The target is the addiction module toxin RelE, from Bacteria.

Target sequence: MLKPIIWIGSSLKDLKEFPKEVQREFGYALCQAQMNKKHHRTNPLKGFDGVMEIVSDYDKDTYRGIYTYKLGVNIYVLHTFKKKSKKGIKTPKEEIEVIKQRLKRAKEIAEGK

Starting binder, an antibody Fv with heavy chain (H:) and light chain (L:), each numbered sequentially: VH: EVQLVESGGGLVQPGGSLRLSCAASGLTFSNNMIRWVRQAPGKGLEWVSLIWLDLLIFYADSVKGRFIISRHNSKNILYLQMNSLRAEDTAVYFCARAYSGNGMDVWGQGTAVTVSA VL: DIQLTQSPSFLSASVGDRVTITCRASQGIPDNPAWYQQKPGRAPKLLIYAASNLLSGVPSRFSGSGSGTVFTLTISSLQPEDFATYYCQQSLYFTLTFGQGTKLEIK

The predicted pose of the binder on its target:
């Protein structure tokens, strides 16, 4: 059985605005996560426990998808965003704050609120 | 318990159209990937189409441009609209749920489609 | 698309025999195959996923192995209920390919 996906905040809506090729790569990576597998384009997110980052490069832009796999039986998608190439390698502080807020929300849901 | 039930099969003339339904119970579509697979009389299995999370739609080359997969969000029903039907589309059509490794562990019993003049 | 070729296409065997069916992919694939059993007039039944993992409720006489481009399904001691058609199945980015099938009949 595939682990359920729960989309936190606007994470699904935001993903749907990305190019179809990015949506396909994110979809494949999330499907692998549902099967307790790690997609080769995912890495642990620095500073977080049990949080993974999907990276997709398309047409000079980098797209990121942030999900958890350690909160009970579900996969929680916390954030999906576009990172413009001129901003360097690090995740911007504003995106980190969104991830922190939504991780807190995901933990509440996993605990039965 | 997860169950899949196909319906909508029948006899149709070449060039005609038919819509198949796959009703699912015991699951939610956000948690599951369901595919259409067909089998011509006396032949092997052939994948037809997939929809996942309202994001990803894929078709086999043999049906691309003629078949349209969709689903009804609140009714838990997967559809396959089959247009411009040909004799080679004659088959039993199954819907099936993905398990781990893209294997399909739950199958419906199938609905028969016959395309004949 | 990846082509899967099963061998043999047809196999005649006796109860108690050890049977091996081979699935060959046209190129290396990131996902390992699934194996199905199908009896006439019925839907396929999943036996093995991810090349070697036995689905719960499937008898232990079934096993799968292989890597790269070559995979096998083995039935260690054939039983009367094992006479059926067997398919391997592979996926790449959600598209599926099935082998052409191996029909296993009683000798």
């Amino acid at each position: 059985m595939l682990k359920p996906i729960i989309w936190i905040g606007s994470s699904l809506k935001d993903l749907k605005e990305f190019p179809k090729e990015v949506q396909r790569e994110f979809g494949y990576a999330l499907c692998q996560a549902q099967m307790n597998k790690k997609h080769h384009r995912t890495n642990p997110l620095k500073g977080f426990d049990g949080v993974m980052e999907i990276v997709s490069d398309y047409d000079k832009d980098t797209y990121r998808g942030i999900y958890t796999y350690k909160l009970g039986v579900n996969i929680y998608v916390l954030h999906t965003f576009k990172k413009k190439s001129k901003k360097g390698i690090k995740t911007p502080k504003e995106e980190i704050e969104v991830i922190k807020q939504r991780l807190k929300r995901a933990k509440e849901i996993a605990e039965g609120k | 318990e997860v169950q899949l039930v196909e319906s909508g099969g029948g006899l149709v003339q070449p060039g005609g159209s038919l819509r198949l339904s796959c009703a699912a119970s015991g699951l939610t579509f956000s948690n599951n990937m369901i595919r259409w697979v067909r089998q011509a009389p006396g032949k092997g299995l052939e994948w037809v189409s997939l929809i996942w999370l309202d994001l990803l739609i894929f078709y086999a080359d043999s049906v691309k441009g003629r078949f349209i997969i969709s689903r009804h969000n609140s009714k838990n029903i997967l559809y396959l609209q089959m247009n411009s039907l040909r004799a080679e589309d004659t088959a039993v059509y199954f819907c099936a749920r993905a398990y781990s490794g893209n294997g399909m562990d739950v199958w419906g019993q199938g609905t028969a489609v016959t395309v004949s003049a | 698309d990846i082509q899967l070729t099963q061998s043999p296409s047809f196999l005649s065997a006796s109860v108690g025999d050890r049977v091996t069916i081979t699935c060959r992919a046209s190129q290396g694939i990131p996902d390992n195959p699934a194996w199905y059993q199908q009896k006439p007039g019925r839907a396929p039944k999943l036996l093995i996923y991810a090349a070697s993992n036995l689905l719960s409720g499937v008898p232990s006489r079934f096993s799968g192995s292989g890597s790269g481009t070559v995979f096998t399904l083995t039935i260690s001691s054939l039983q009367p209920e094992d006479f059926a058609t067997y398919y391997c199945q592979q996926s790449l980015y959600f598209t599926l390919t099935f082998g052409q099938g191996t029909k296993l009949e009683i000798k």

No laboratory affinity measurement backs any verdict here; the structures and the outcomes alike are computed predictions.

Take the starting design as the current lead. With H:Asn31→Asp, H:Leu53→Ala and H:Tyr99→Phe together, is it better, worse or the same at binding the target? The same, by prediction, so the lead stays. In the lead, H:Asn31 in CDR-H1 rests against the target's Pro4, H:Leu53 in CDR-H2 grazes Ile5 and Trp7, and H:Tyr99 in CDR-H3 grazes Met1. The model cannot place the new side chains reliably, so the contacts do not explain the tie.

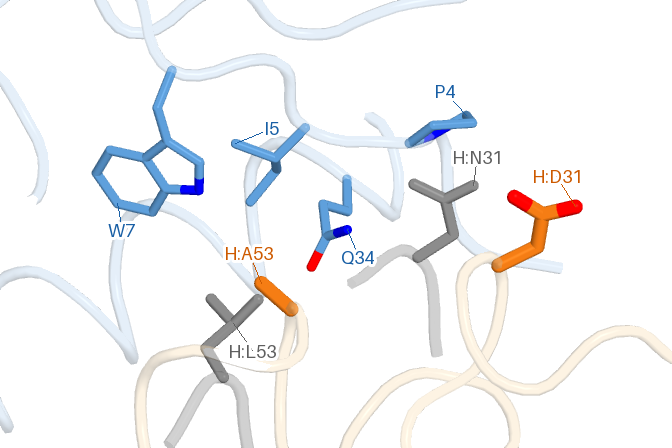
H:Asn31→Asp and H:Leu53→Ala near the target's Pro4, Ile5, Trp7 and Gln34; old side chains are gray, new ones orange and target residues blue. Dashes in these pictures mark polar contacts in a single prediction; only those that persist from model to model count as bonds in the text.

What is the predicted verdict on H:Asn31→Asp, H:Leu55→Thr and H:Leu56→Asn? Unfavorable: weaker binding is expected, and the lead stays. In CDR-H2, H:Leu55 lies on the target's Leu12 and Lys16, and H:Leu56 on Arg24 and Gly27. Again no replacement is placed reliably. Two greasy side chains become polar ones, which probably suits those surfaces less well, though the trial cannot separate the three changes.

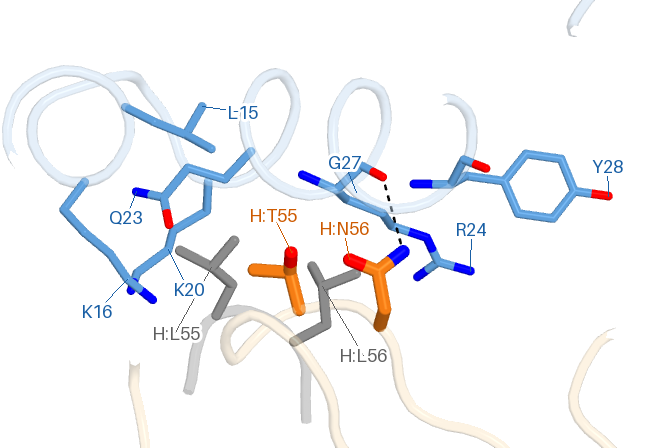
H:Leu56→Asn and H:Leu55→Thr, with the target's Leu15, Lys16, Lys20, Gln23, Arg24, Gly27 and Tyr28.

Do H:Asn31→Lys, H:Ser100→Ile and L:Tyr93→Arg disrupt the binder's association with the target? No, it is predicted to be unaffected, and the lead stays. H:Lys31 loses the contact with Pro4 and finds no lasting one. H:Ile100, in CDR-H3, trades a glancing touch on Met35 for one on Met1. In CDR-L3, L:Arg93 still lies against the target's Tyr28, as the tyrosine did, which may be why little changes.

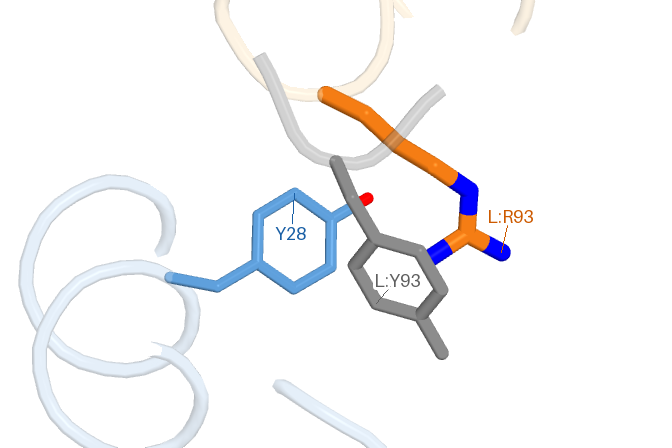
L:Tyr93→Arg beside the target's Tyr28.

With H:Trp52→Phe, H:Leu55→Ile and H:Tyr99→Arg, is the design better, worse or the same? The same, by prediction; the lead is unchanged. H:Trp52 in CDR-H2 covers the target's Ile5, Gly27, Cys31 and Gln34, while the smaller phenylalanine keeps only Cys31. H:Ile55 holds on to Leu12 and Lys16, plausibly because it matches leucine in size and greasiness. H:Arg99 grazes Leu2 as well as Met1.

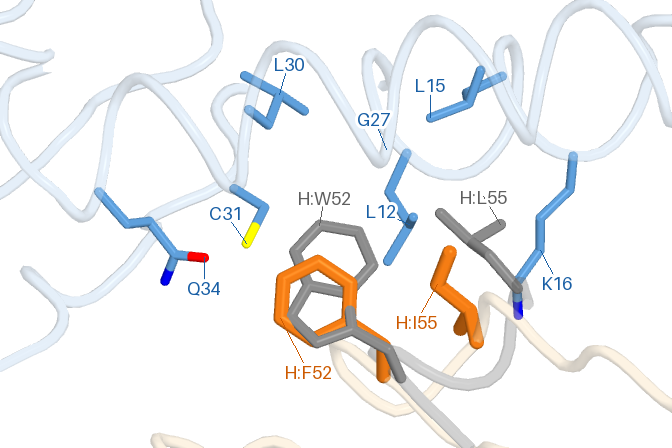
H:Trp52→Phe and H:Leu55→Ile, with the target's Leu12, Leu15, Lys16, Gly27, Leu30, Cys31 and Gln34.

What is the predicted verdict on H:Met33→Leu, H:Ser100→Leu and H:Gly101→Tyr? Favorable: stronger binding is expected, and all three changes go forward in a new lead. H:Leu33, in CDR-H1, touches Leu2 and Cys31 more lightly than methionine did, and H:Leu100 has no lasting contact. The clearest gain is in CDR-H3, where H:Tyr101 lies on the target's Lys37, which glycine only grazed. A large side chain where there was none may account for part of the result. The unchanged H:Leu56 also reaches Gln23.

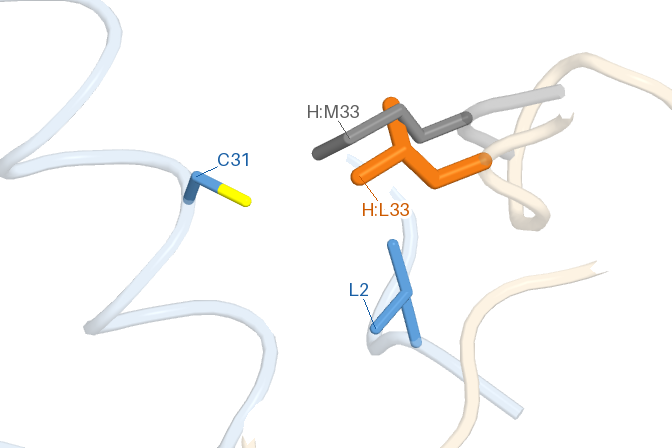
H:Met33→Leu near the target's Leu2 and Cys31.

Do H:Leu33→Asn, H:Tyr99→Ser and L:Leu92→Phe disrupt association with the target? Yes, by prediction, and the lead stays. H:Asn33 still grazes Leu2 and Cys31, and now Gln34; H:Ser99 settles on Leu2. But L:Phe92, in CDR-L3, loses leucine's light touch on Arg24 and Tyr28. Elsewhere, a backbone-to-backbone hydrogen bond between H:Asn31 and Leu2 disappears, as does the one from H:Trp52 to Gln34. Those losses probably outweigh the small gains.

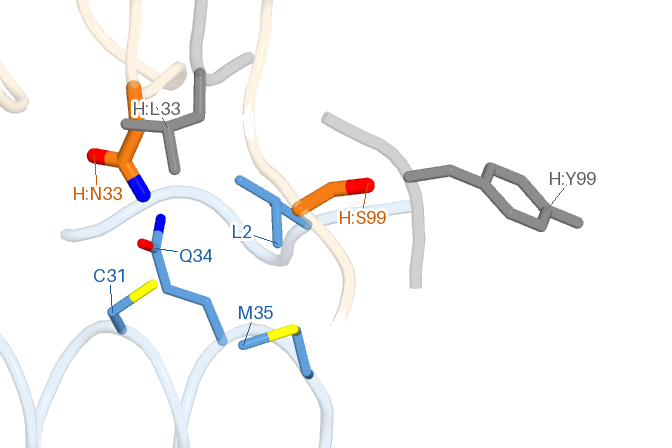
H:Leu33→Asn and H:Tyr99→Ser, with the target's Leu2, Cys31, Gln34 and Met35.

With H:Leu33→Ala, H:Leu55→Phe and H:Asn102→Ile, is the design better, worse or the same? Worse, by prediction; the lead stays. In the lead, H:Leu33 grazes Leu2 and Cys31, H:Leu55 rests on Leu12 and Lys16, and H:Asn102 in CDR-H3 grazes Met35. None of the new side chains is placed reliably. Alanine may simply be too small at 33 and phenylalanine too bulky at 55, but the trial cannot say which change matters.

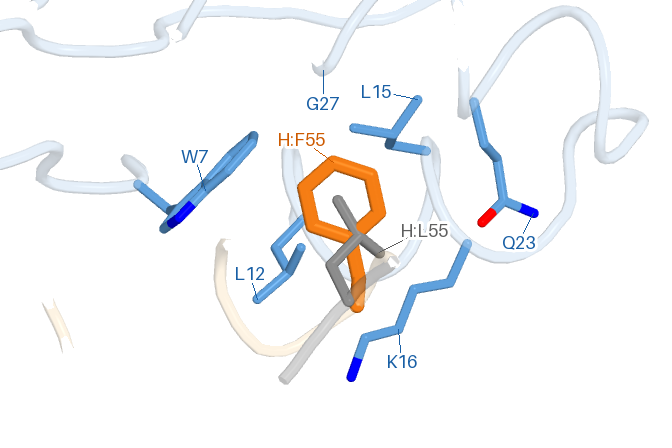
H:Leu55→Phe near the target's Trp7, Leu12, Leu15, Lys16, Gln23 and Gly27.

What is the predicted verdict on H:Asn31→Lys, H:Leu53→Asp and L:Tyr93→Lys? Strongly unfavorable: much weaker binding is expected, and the lead stays. In the lead, H:Asn31 touches Met1 and Leu2, H:Leu53 rests on Ile5, and L:Tyr93 lies on Tyr28 while its backbone hydrogen-bonds to Arg24. The new side chains have no dependable placement. Aspartate puts a charge where a greasy residue met greasy Ile5, a likely contributor.

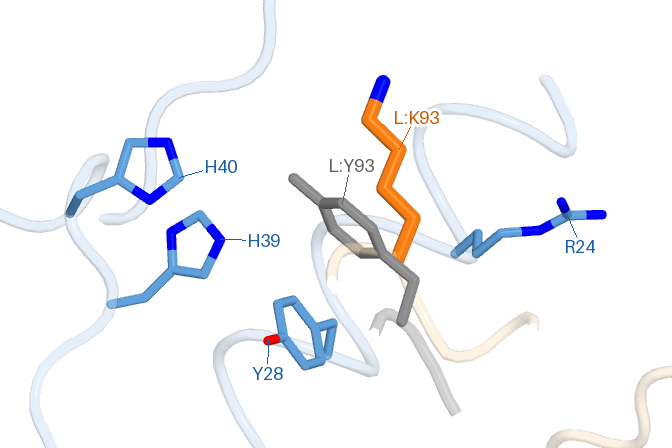
L:Tyr93→Lys, with the target's Arg24, Tyr28, His39 and His40.

Do H:Leu55→Gly, H:Tyr101→Leu and L:Phe94→Ile disrupt association? Yes, and severely, by prediction; the lead stays. Three established contacts are at stake: H:Leu55 on Leu12 and Lys16, H:Tyr101 on Lys37, and L:Phe94 in CDR-L3 on Gly27, Tyr28 and Cys31. No replacement is reliably placed. Every change removes bulk or an aromatic ring, which probably leaves the target less well covered.

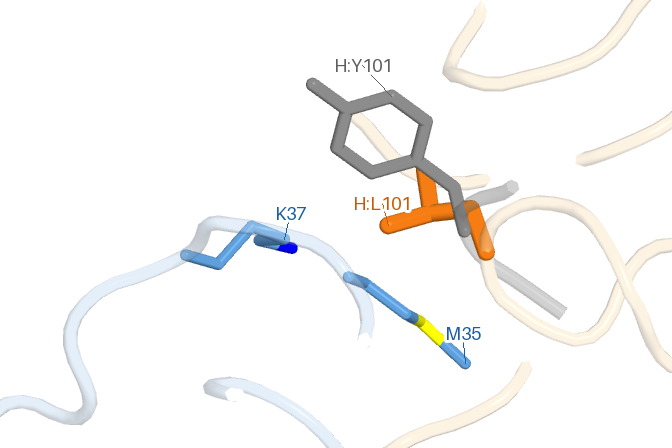
H:Tyr101→Leu, laid onto the earlier design's pose, with the target's Met35 and Lys37.

With H:Tyr101→Phe, H:Asn102→Gly and L:Leu92→Tyr, is the design better, worse or the same? The same, by prediction, and the lead stays. H:Phe101 remains on Lys37, so the aromatic ring appears to be enough for that contact without tyrosine's hydroxyl. H:Gly102 still grazes Met35. L:Tyr92 loses the light touch on Arg24 and Tyr28, at no visible cost.

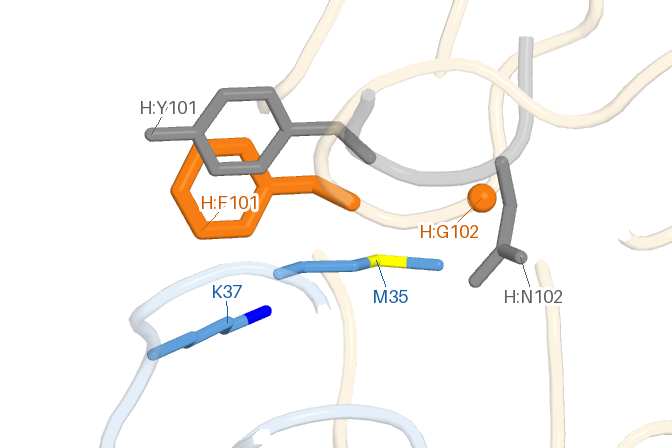
H:Tyr101→Phe and H:Asn102→Gly near the target's Met35 and Lys37.

What is the predicted verdict on H:Asn31→Arg, L:Ser91→Ile and L:Tyr93→Phe? Unfavorable: weaker binding is expected, and the lead stays. H:Asn31 gives up a place beside Met1 and Leu2, L:Ser91 a light touch on Tyr28, and L:Tyr93 its contact with Tyr28 and backbone hydrogen bond to Arg24. With no reliable placement for the new residues, the contacts do not show which change is to blame.

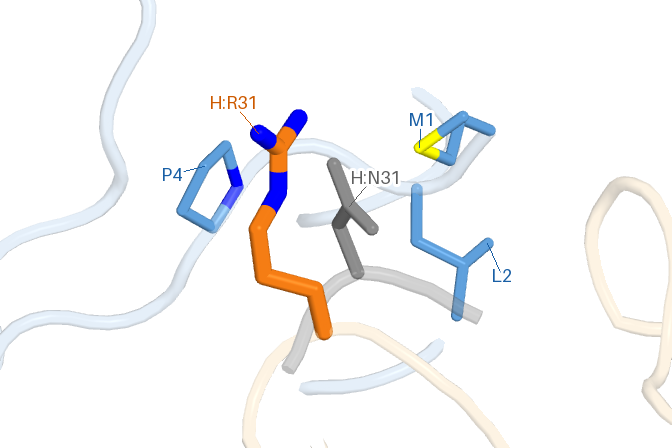
H:Asn31→Arg near the target's Met1, Leu2 and Pro4.

Do H:Asn32→Leu, H:Tyr99→Glu and H:Tyr101→Gln disrupt association? Yes, and severely, by prediction; the lead stays. H:Asn32 and H:Tyr99 only graze the target, at Leu2 and Met35, whereas H:Tyr101 rests firmly on Lys37. The new side chains are not reliably placed. Glutamine has no aromatic ring, and losing it at 101 is a plausible part of the damage.

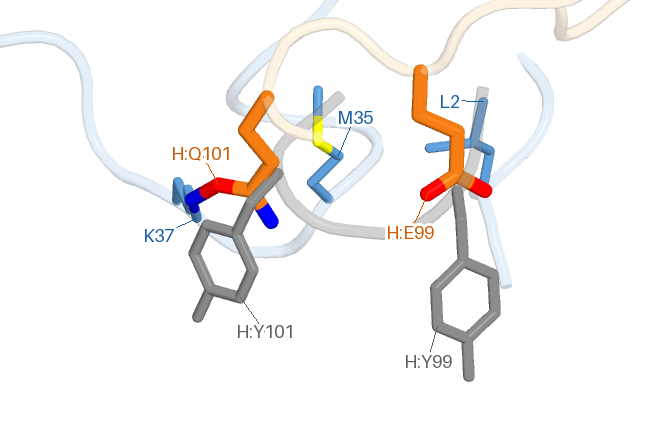
H:Tyr101→Gln and H:Tyr99→Glu, with the target's Leu2, Met35 and Lys37.

With H:Phe58→Glu, H:Tyr99→Gly and H:Asn102→Gly, is the design better, worse or the same? Far better, by prediction, and all three changes enter a new lead. In CDR-H2, H:Phe58 lay on the target's Arg24; H:Glu58 forms a salt bridge with it, and this pairing of opposite charges likely helps. The two glycines make only light contacts, with Met35 and either Leu2 or Lys37. The whole pose also shifts: H:Asn31 now rests on Pro4, its side chain hydrogen-bonds to the backbone of Ile5, and its own backbone bonds to Gln34. In exchange, its backbone bond with Leu2 goes, along with H:Leu53's contact with Ile5 and H:Leu55's with Leu12.

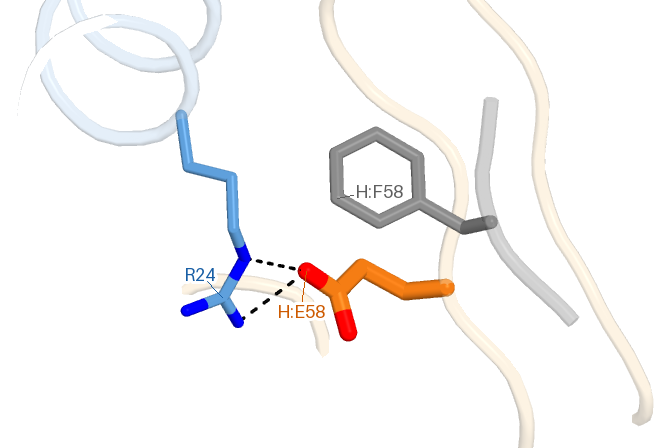
H:Phe58→Glu and the target's Arg24.

What is the predicted verdict on H:Leu53→Met, L:Asn32→Asp and L:Leu92→Glu? Favorable: stronger binding is expected, and the three changes go forward. H:Met53 touches Ile5 as well as Trp7, where leucine met only Trp7; its longer greasy chain may help. L:Asp32, in CDR-L1, has no lasting contact, as before, and L:Glu92 still grazes Tyr28. H:Asn31 gains a side-chain hydrogen bond to Gln34.

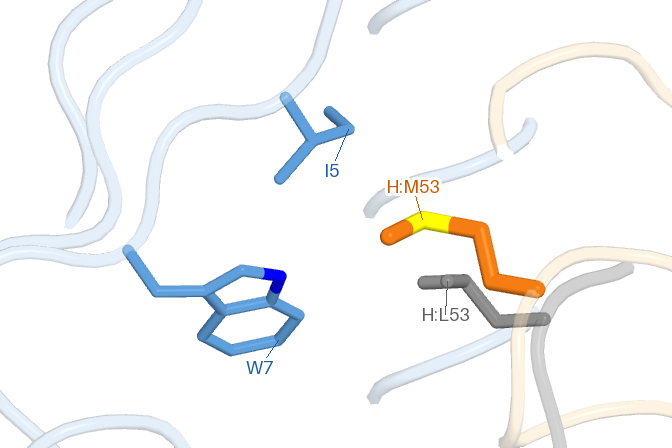
H:Leu53→Met near the target's Ile5 and Trp7.

Do H:Leu56→Met, H:Gly102→Leu and L:Asp31→Ser disrupt association? Yes, and severely, by prediction; the lead stays. H:Met56 keeps Arg24 and Gly27 but loses Tyr28 and Cys31, while H:Leu102 gains a firmer hold on Met35. In CDR-L1, L:Asp31 had a salt bridge with Lys37, which uncharged serine cannot make; that is a likely part of the loss. H:Asn31's side-chain bond to Gln34 goes too, as do H:Leu33's contacts with Cys31 and Met35.

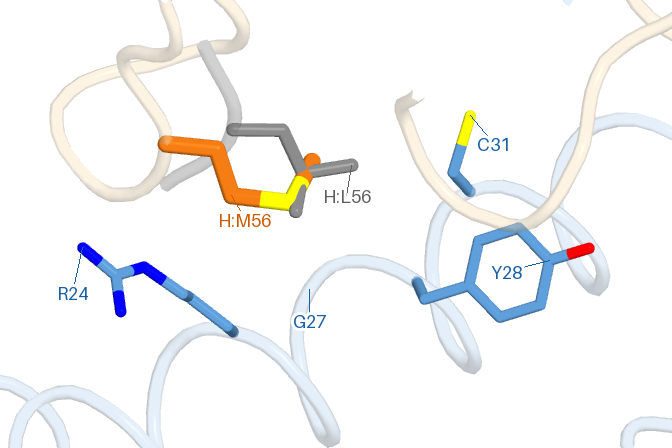
H:Leu56→Met, with the target's Arg24, Gly27, Tyr28 and Cys31.

So which design finishes as the overall best? It is the lead formed by H:Leu53→Met, L:Asn32→Asp and L:Leu92→Glu, on top of the earlier accepted changes, and it is predicted to bind far better than the start.

Final binder sequence: VH: EVQLVESGGGLVQPGGSLRLSCAASGLTFSNNLIRWVRQAPGKGLEWVSLIWMDLLIEYADSVKGRFIISRHNSKNILYLQMNSLRAEDTAVYFCARAGLYGGMDVWGQGTAVTVSA VL: DIQLTQSPSFLSASVGDRVTITCRASQGIPDDPAWYQQKPGRAPKLLIYAASNLLSGVPSRFSGSGSGTVFTLTISSLQPEDFATYYCQQSEYFTLTFGQGTKLEIK

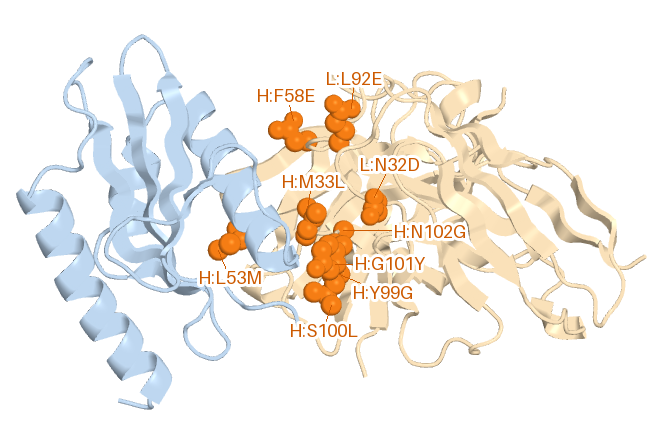
The whole final complex, with the target pale blue, the binder pale orange and the side chains that differ from the start shown as orange spheres.

What, then, does this target want from a binder? The predictions favor a greasy center in the heavy chain: leucine at 33, tryptophan at 52, methionine at 53 and leucine at 55 and 56, covering Ile5, Trp7, Gly27 and Cys31. Isoleucine at 55 and phenylalanine at 52 were tolerated together, but polar, very small or bulkier replacements at 55 appeared only in losing trials. Around that center, charge should be matched: H:Glu58 with Arg24, and L:Asp31 with Lys37. H:Asn31 is best kept, since its final hydrogen bonds reach Ile5 and Gln34 and no replacement improved the prediction. H:101 favors an aromatic ring; leucine and glutamine there came only with large losses. In the light chain, L:Tyr93 and L:Phe94 cover Tyr28 and are safest kept, although arginine at 93 was once tolerated. Avoid placing a charge at H:53, against Ile5. Hold all of this with some doubt, because changes always came in threes and no trial isolates one.